# Fitting an antibody to elongation factor Ts

An aspartate sits beside an arginine on a loop of elongation factor Ts from Candidatus Desantisbacteria, offering opposite charges side by side. The binder, an antibody Fv, covers this loop and nearby helices.

Target: MNEGDAIKELRKSTGAPILDCRKVLKECGGDTEKARVILKEKGFAKAQRLESRSANQGTVASYIHHDGKAGALVEINCETDFVAKNEIFKALAKEITMQIVACSPLCVARENVSPDAVAKIPENEREDFYKTSCLLEQPSIRDGAVTIRDLIKEAMSKLGENIVVKRFIRYKVGE

Starting design: VH: EVQLVESGGGLVQPKGSLKLSCAASGFTFSSYSMNWVRQAPGKGLEWVARILLKSSDYVTYYADSVKDRFTISRDDSQSMLYLQMNNLKTEDTAMYYCVRARIQYWGQGTSVTVSS VL: DIQMTQSPASLSASVGETVTITCRASGNIFDLLAWFQQKQGKSPQLLVYNADFLADGVPSRFSGSGSGTQYSLKINSLQPEDFGSYYCQHDLNNLWTFGGGTKLEIK

Predicted complex (target, then binder):
């Protein structure tokens, strides 16, 4: 397979820009399968590098269920007011808020659960507990193949800024 | 550029079988749940089936109207989506669309006619 | 399963008019509602997602609204290219259901 055909294959299967496909294929010595893996991870690697940045701008999003029986507020941070006003950021904020109302997470991340609380959960049940109770680990109600963390990382890759769910509160009538 | 190209439609007799294919390009196919949606002539849109990602063990979902007759599958290495249709009925006559989930993108469709 | 009831089934309007199409869900769909436009002989195209967010490239004369079980698509100042069929769809819990459609015809 010549270089041109390999680049077309990589672009077809990954969606990455032609220049990225060419660069990574060259770094892999022409190994198309290694290059495919690297290109797939490139989007998440970009988001991971952004995660260390301070994020002190953002928005407070809300959702009240139509029957008035449940609702949530969420603070979602980004780095600049420009991103805070962007439609991609606003759509993410709404989706996260709807997720919170629908799926009742206890906290944002697994490290927010105290060690004492974790110790009370049988070891073989801890991963299931995290996947249901920690917002970032929950499968999306729209597409159960992706987690809320995945949605945030995708938005970070597109917007070029760190995005953090700072905190949330959920109320349900009778709880 | 995102592209979804369906193929494999055609004329088939009742109780027959047909396998549809959808070739995906311009995006990371293995990162998206995929769907089939159909539209009978002059009728509305009807969701048919969905397949999730490898990370979700390729879990599948089906509309009641096709359950036990249709099988959705995918080949991530080839960026291909499939729909195996068995025990076809005249009411399965439709244009069949390959549809990417979440950030939705629709193919152009492939026509299936089930007729004696 | 959550059913989607779309109305009206057909609608006639003149260029420059404002029209509204409605969609009711039989249960709560958490604003996970999309609107699609389908022109004759073409595949559907996304207009609105999550009830009120416009897809890329969609003119601002389109707007979505609603929550819970009641949703609307509004088209201000109709243009000739807006005539065609419109569908709502929910995508809750990996299951997709479409409304019955609305055919928008030129008066």
């Amino acid at each position: 397979m010549n270089e041109g055909d390999a680049i077309k294959e990589l672009r077809k299967s990954t969606g990455a820009p032609i220049l990225d496909c060419r660069k990574v294929l060259k770094e892999c010595g022409g190994d198309t399968e290694k290059a495919r893996v690297i290109l797939k991870e490139k989007g998440f690697a970009k988001a991971q590098r952004l995660e260390s940045r301070s994020a002190n701008q953002g928005t407070v999003a809300s959702y009240i269920h139509h029957d008035g029986k449940a609702g949530a507020l969420v603070e979602i941070n980004c780095e600049t007011d420009f991103v805070a006003k962007n439609e991609i950021f606003k759509a993410l904020a709404k989706e996260i808020t709807m997720q919170i109302v629908a799926c009742s997470p206890l906290c944002v991340a697994r490290e927010n659960v105290s060690p004492d609380a974790v110790a009370k959960i049988p070891e073989n049940e801890r991963e299931d507990f995290y996947k249901t109770s920690c917002l970032l680990e929950q499968p999306s109600i729209r597409d159960g193949a992706v987690t809320i963390r995945d949605l945030i990382k995708e938005a970070m890759s597109k917007l070029g800024e760190n995005i953090v769910v700072k905190r949330f509160i959920r109320y349900k009538v009778g709880e | 550029e995102v592209q979804l190209v369906e193929s494999g439609g055609g004329l088939v007799q009742p109780k027959g079988s047909l396998k549809l294919s959808c070739a995906a390009s311009g995006f990371t196919f293995s990162s998206y749940s995929m769907n089939w949606v159909r539209q009978a002539p002059g009728k509305g849109l009807e969701w048919v089936a969905r397949i999730l990602l490898k990370s979700s063990d390729y879990v599948t979902y089906y509309a009641d109207s096709v359950k036990d007759r249709f099988t959705i599958s995918r080949d991530d290495s080839q960026s291909m989506l499939y729909l195996q249709m068995n025990n076809l009925k005249t009411e399965d006559t439709a244009m069949y669309y390959c549809v990417r989930a979440r950030i939705q993108y629709w193919g152009q469709g492939t026509s299936v006619t089930v007729s004696s | 399963d959550i059913q989607m009831t779309q109305s009206p089934a057909s609608l006639s309007a003149s260029v420059g008019e404002t029209v509204t199409i409605t969609c009711r869900a039989s249960g709560n769909i958490f604003d996970l509602l999309a609107w699609f436009q389908q022109k004759q002989g073409k595949s559907p195209q996304l207009l609105v997602y999550n009830a009120d967010f416009l897809a890329d490239g969609v003119p601002s004369r389109f707007s979505g609204s609603g929550s819970g079980t009641q949703y609307s698509l509004k088209i201000n100042s109709l243009q000739p290219e807006d005539f065609g069929s419109y569908y709502c769809q929910h995508d809750l819990n990996n299951l997709w259901t479409f409304g019955g459609g609305t055919k928008l015809e030129i008066k």

All structures and outcomes here are model predictions, unverified by experiment. Numbering runs sequentially along each chain. Binder residues are marked heavy or light, and all others are the target's.

## Mutant 1

Are glycine in place of heavy Ser31 and arginine in place of light Phe30 bad news for predicted binding?

Yes, very bad news, and the parent sequence stays. Heavy Ser31 only grazes Lys40, whereas light Phe30 rests against His65 and Ala102. The mutant has no reliable pose. A charge may suit the ring's largely nonpolar site poorly, though either replacement could be responsible.

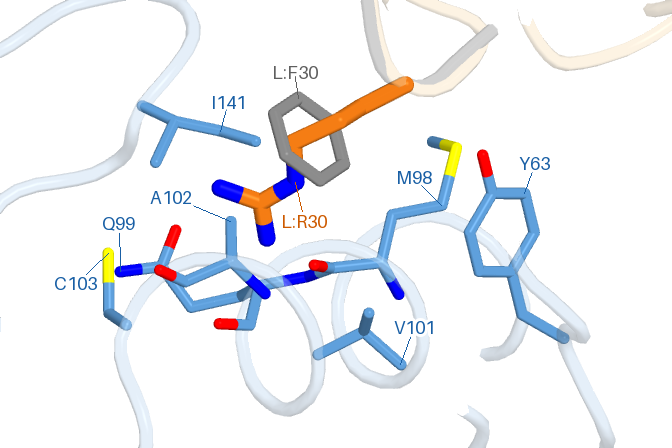
Arginine in place of light Phe30, overlaid on the earlier pose near Tyr63, Met98 and Ala102, with the old side chain gray, the new orange and target residues blue. These views use one predicted model apiece and draw its polar contacts as dashes; some don't hold up in repeat predictions, and the text doesn't count them.

## Mutant 2

How does asparagine in place of heavy Phe27, with leucine in place of light Phe30, rank against the parent sequence in predicted binding?

Far below it. Heavy Phe27 merely brushes Lys12 through Gly15, and the model cannot place the mutant confidently. Leucine stays hydrophobic but may not match the flat ring of light Phe30 against His65. Removing heavy Phe27 could also unsettle its own loop.

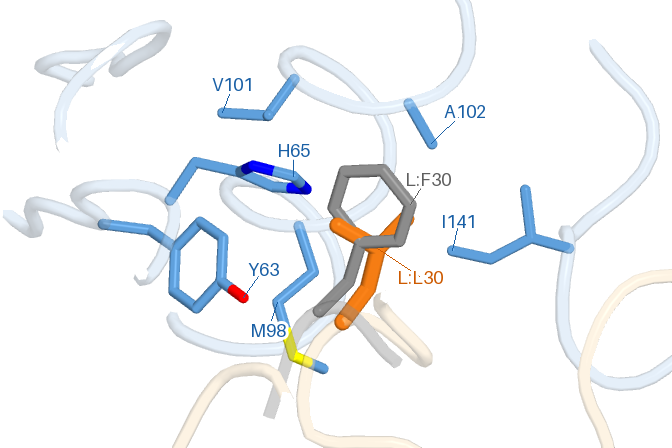
Leucine in place of light Phe30, near His65, Met98 and Ala102.

## Mutant 3

Is glutamate in place of heavy Ser56 predicted to disrupt association?

Yes, severely. The serine scarcely reaches Gly144 and Ala145, and the mutant has no dependable pose. So little contact does not explain the loss, but a longer, acidic side chain may be unwelcome near the loop bearing Asp143.

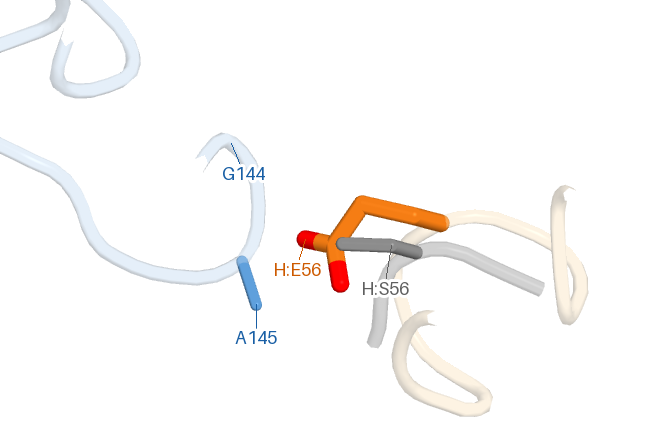
Glutamate in place of heavy Ser56, beside Gly144 and Ala145.

## Mutant 4

Could you check whether aspartate in place of light Asn93 gives the target a stronger predicted partner?

No, a roughly equivalent one, so the parent sequence stays. Both residues hydrogen-bond to Ile141 backbone to backbone, which probably makes the side chain secondary. Heavy Arg102 adds packing against Arg142 without evident benefit.

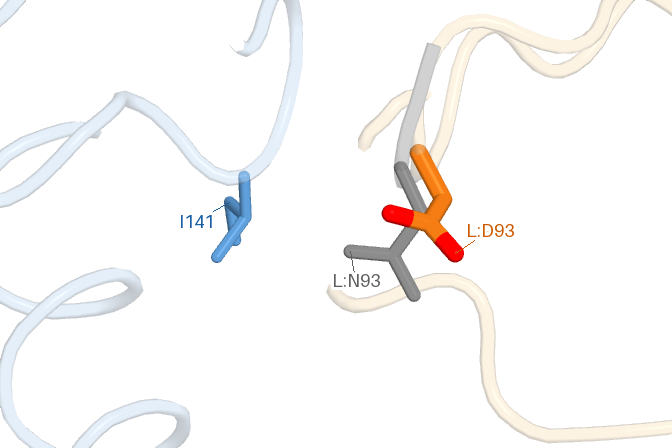
Aspartate in place of light Asn93, beside Ile141.

## Mutant 5

With phenylalanine in place of heavy Arg102, tyrosine in place of light Phe30 and tryptophan in place of light Leu92, is predicted binding worse?

Yes, far worse, and no convincing pose emerges. Phenylalanine cannot reproduce the salt bridges from heavy Arg102 to Asp143 and Glu154. The larger light-chain residues might also crowd His65 and Ile141, their predecessors' packing partners.

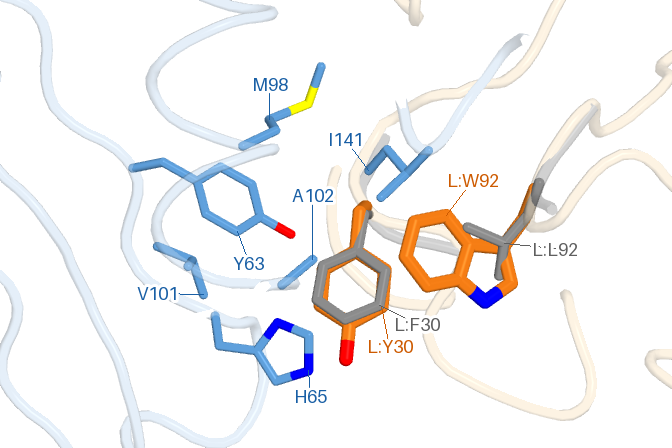
Tyrosine in place of light Phe30 and tryptophan in place of light Leu92, overlaid on the earlier pose near His65, Ala102 and Ile141.

## Mutant 6

May I ask whether tyrosine in place of heavy Arg102 and glycine in place of light Leu32 are bad news for modelled binding?

Yes, very bad news. Light Leu32 lies against Ile141 and Arg142 in the parent sequence, while the mutant's pose is uncertain. Both mutants with an aromatic at heavy 102 fare badly, suggesting that its positive charge matters, although neither isolates it.

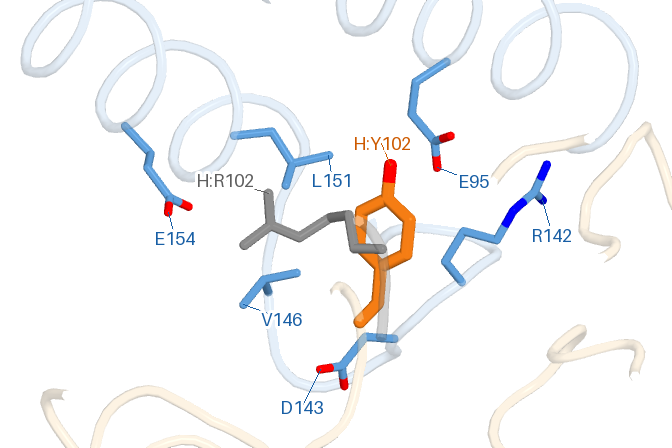
Tyrosine in place of heavy Arg102, near Asp143, Val146 and Glu154.

## Mutant 7

Where does aspartate in place of light Asn94 rank in predicted binding?

Above the parent sequence, which this mutant now replaces. The hydrogen bond to the Gly144 backbone survives, and the aspartate adds packing against Asp143. That also brings like charges together, so the contacts do not readily explain the gain.

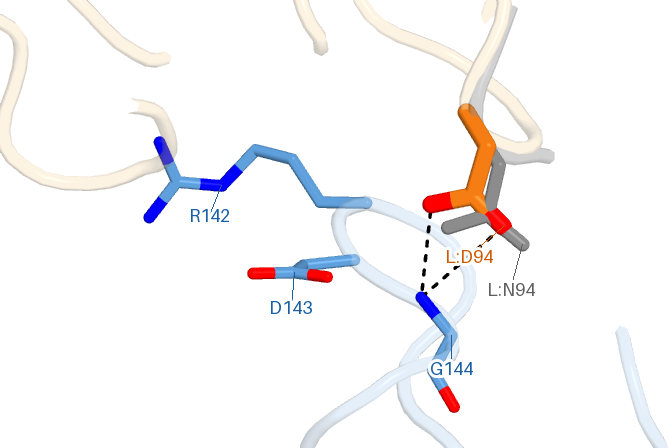
Aspartate in place of light Asn94, beside Arg142, Asp143 and Gly144.

## Mutant 8

Do isoleucine in place of light Leu32 and asparagine in place of light Phe53 disrupt the modelled association?

Yes, greatly. Isoleucine preserves the packing on Ile141 and Arg142. Asparagine, however, only skims Ala91, where the ring covers Lys90, Ala91 and Lys94, and light Asp31 loses its salt bridge to Lys94. Losing the ring's broad surface on this helix seems the likelier cause.

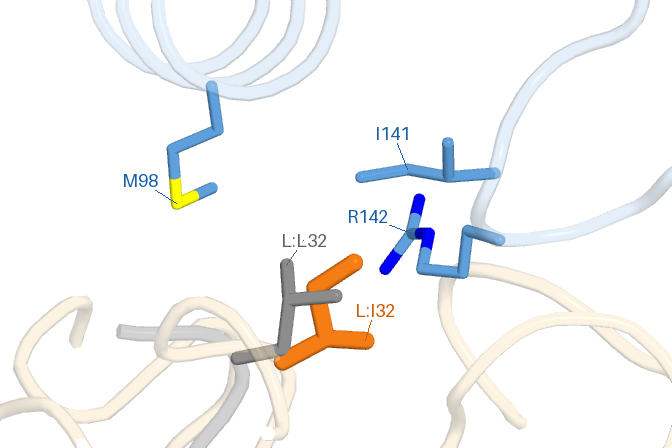
Isoleucine in place of light Leu32, near Met98, Ile141 and Arg142.

## Mutant 9

Could you check whether histidine in place of heavy Leu52, with glycine in place of light Leu32, makes a stronger predicted partner?

Yes, a stronger one, and it becomes the parent sequence. Histidine covers Gly144 as well as Ala145, and heavy Ser56 gains a hydrogen bond to the Ala145 backbone. Glycine gives up the leucine's packing, and heavy Arg102 loses its Asp143 salt bridge. A closer fit at Gly144 and Ala145 may outweigh these losses, but the credit cannot be divided. Since glycine is tolerated here, heavy Arg102 looks the costlier loss in mutant 6.

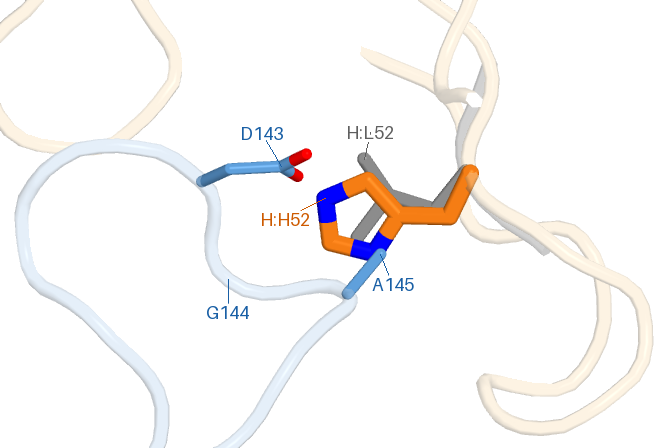
Histidine in place of heavy Leu52, near Asp143, Gly144 and Ala145, with the old binder overlaid on the new pose.

## Mutant 10

With aspartate in place of heavy Ser31, isoleucine in place of heavy Leu53 and serine in place of light Asn28, is predicted binding worse?

No, it is better, and all three carry into the new parent sequence. The short serine hydrogen-bonds to His65 and His66 where asparagine bonds to Tyr63 and His65. Heavy Arg102 regains its Asp143 salt bridge. Heavy 31 still just grazes Lys40 and heavy 53 still rests on Ala145, so the rearranged polar contacts are a plausible source of the gain.

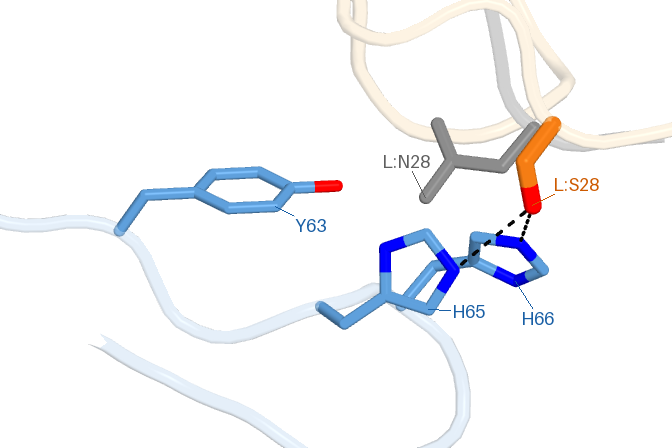
Serine in place of light Asn28, near Tyr63, His65 and His66.

## Mutant 11

Are glutamine in place of heavy Gly26, glutamine in place of light Asp31 and aspartate in place of light Asn50 bad news for predicted binding?

Yes, they are bad news. Heavy 26 trades backbone hydrogen bonds with Glu33 and Arg36 for packing on Met1 and Glu9. At light 31, the Lys94 salt bridge becomes a hydrogen bond. Light Asp50 pairs with Arg142 but approaches the like-charged Glu95, while heavy Arg102 leaves Asp143 and Glu154 for Glu95. The new pairings apparently fail to repay the old.

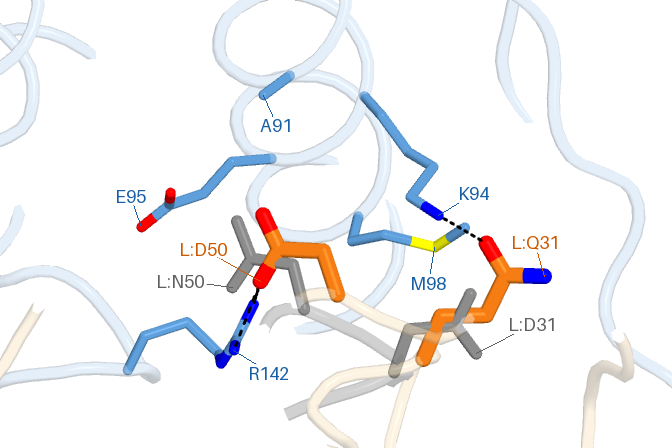
Aspartate in place of light Asn50 and glutamine in place of light Asp31, near Lys94, Glu95 and Arg142.

## Mutant 12

How do tyrosine in place of heavy Phe27, tyrosine in place of light Asp56 and tryptophan in place of light Asp91 together rank in predicted binding?

Below the parent sequence. Heavy 27 remains marginal near Glu33 and Arg36, and light 56 loses a faint touch on Lys12. Tryptophan still lies against Arg142 but cannot form the aspartate's salt bridge with it, probably the main cost.

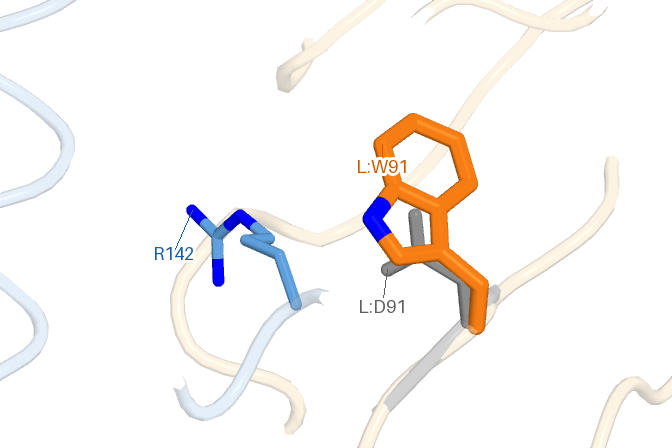
Tryptophan in place of light Asp91, beside Arg142.

## Mutant 13

Is histidine in place of light Asp52 expected to disrupt association?

Yes, association suffers. The salt bridge to Lys94 gives way to a hydrogen bond, and light Asp91 stops packing against Arg142. This lone replacement suggests that Lys94 prefers a negative charge to a merely polar partner.

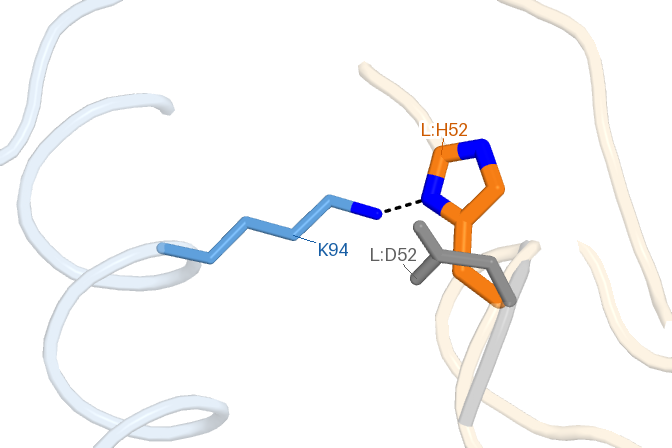
Histidine in place of light Asp52, beside Lys94, with the old binder overlaid on the new pose.

## Mutant 14

Could you check whether isoleucine in place of heavy His52, with arginine in place of light Phe53, gives a stronger predicted partner?

No, a weaker one. Isoleucine still covers Gly144 and Ala145, but arginine hardly meets Glu87 and Ala91, against which the ring packs along with Lys90. Heavy Arg102 also loses its Asp143 salt bridge. As in mutant 8, losing the ring is a suspect, though never tested alone.

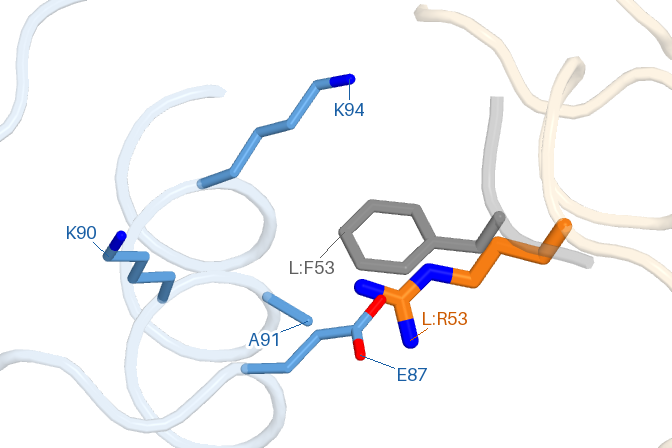
Arginine in place of light Phe53, near Glu87, Lys90, Ala91 and Lys94.

## The resulting design

Mutant 10 is the best overall, with a confidently modelled interface and far better predicted binding than the start. It carries heavy Asp31, His52 and Ile53, and light Ser28, Gly32 and Asp94.

Final design: VH: EVQLVESGGGLVQPKGSLKLSCAASGFTFSDYSMNWVRQAPGKGLEWVARIHIKSSDYVTYYADSVKDRFTISRDDSQSMLYLQMNNLKTEDTAMYYCVRARIQYWGQGTSVTVSS VL: DIQMTQSPASLSASVGETVTITCRASGSIFDGLAWFQQKQGKSPQLLVYNADFLADGVPSRFSGSGSGTQYSLKINSLQPEDFGSYYCQHDLNDLWTFGGGTKLEIK

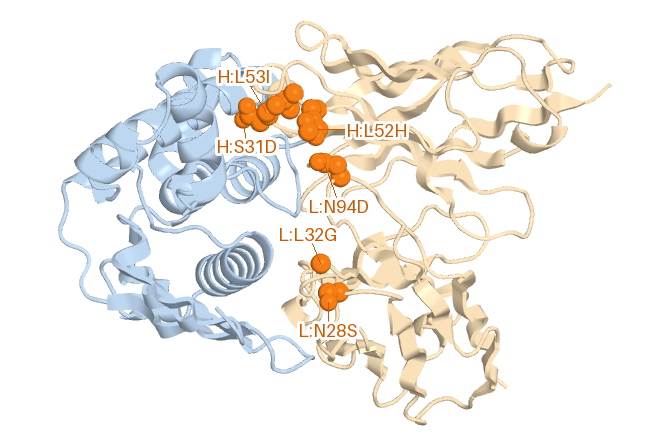
The whole final complex, target pale blue and binder pale orange, with side chains that differ from the start as orange spheres.

## What the target wants

The predictions favor complementary charges: heavy Arg50 and Arg102 at Asp143, with heavy Arg102 also reaching Glu154, light Asp91 at Arg142, and light Asp31 and Asp52 at Lys94. Light Asp94 is a favored exception, despite neighboring Asp143.

They also favor phenylalanine at light 30, against His65, Met98, Ala102 and Ile141, and at light 53, against Glu87, Lys90 and Ala91, although both were replaced only in combinations. Heavy His52 and the small heavy Ser56 fit along Gly144 and Ala145, and light Ser28 offers hydrogen bonds to His65 and His66. Light 32 can do without a side chain when heavy His52 is present, and light 93 accepts asparagine or aspartate.

The predictions argue against glutamate at heavy 56 and histidine at light 52 and, less directly, against aromatics at heavy 102 or light 91 and polar side chains at light 53.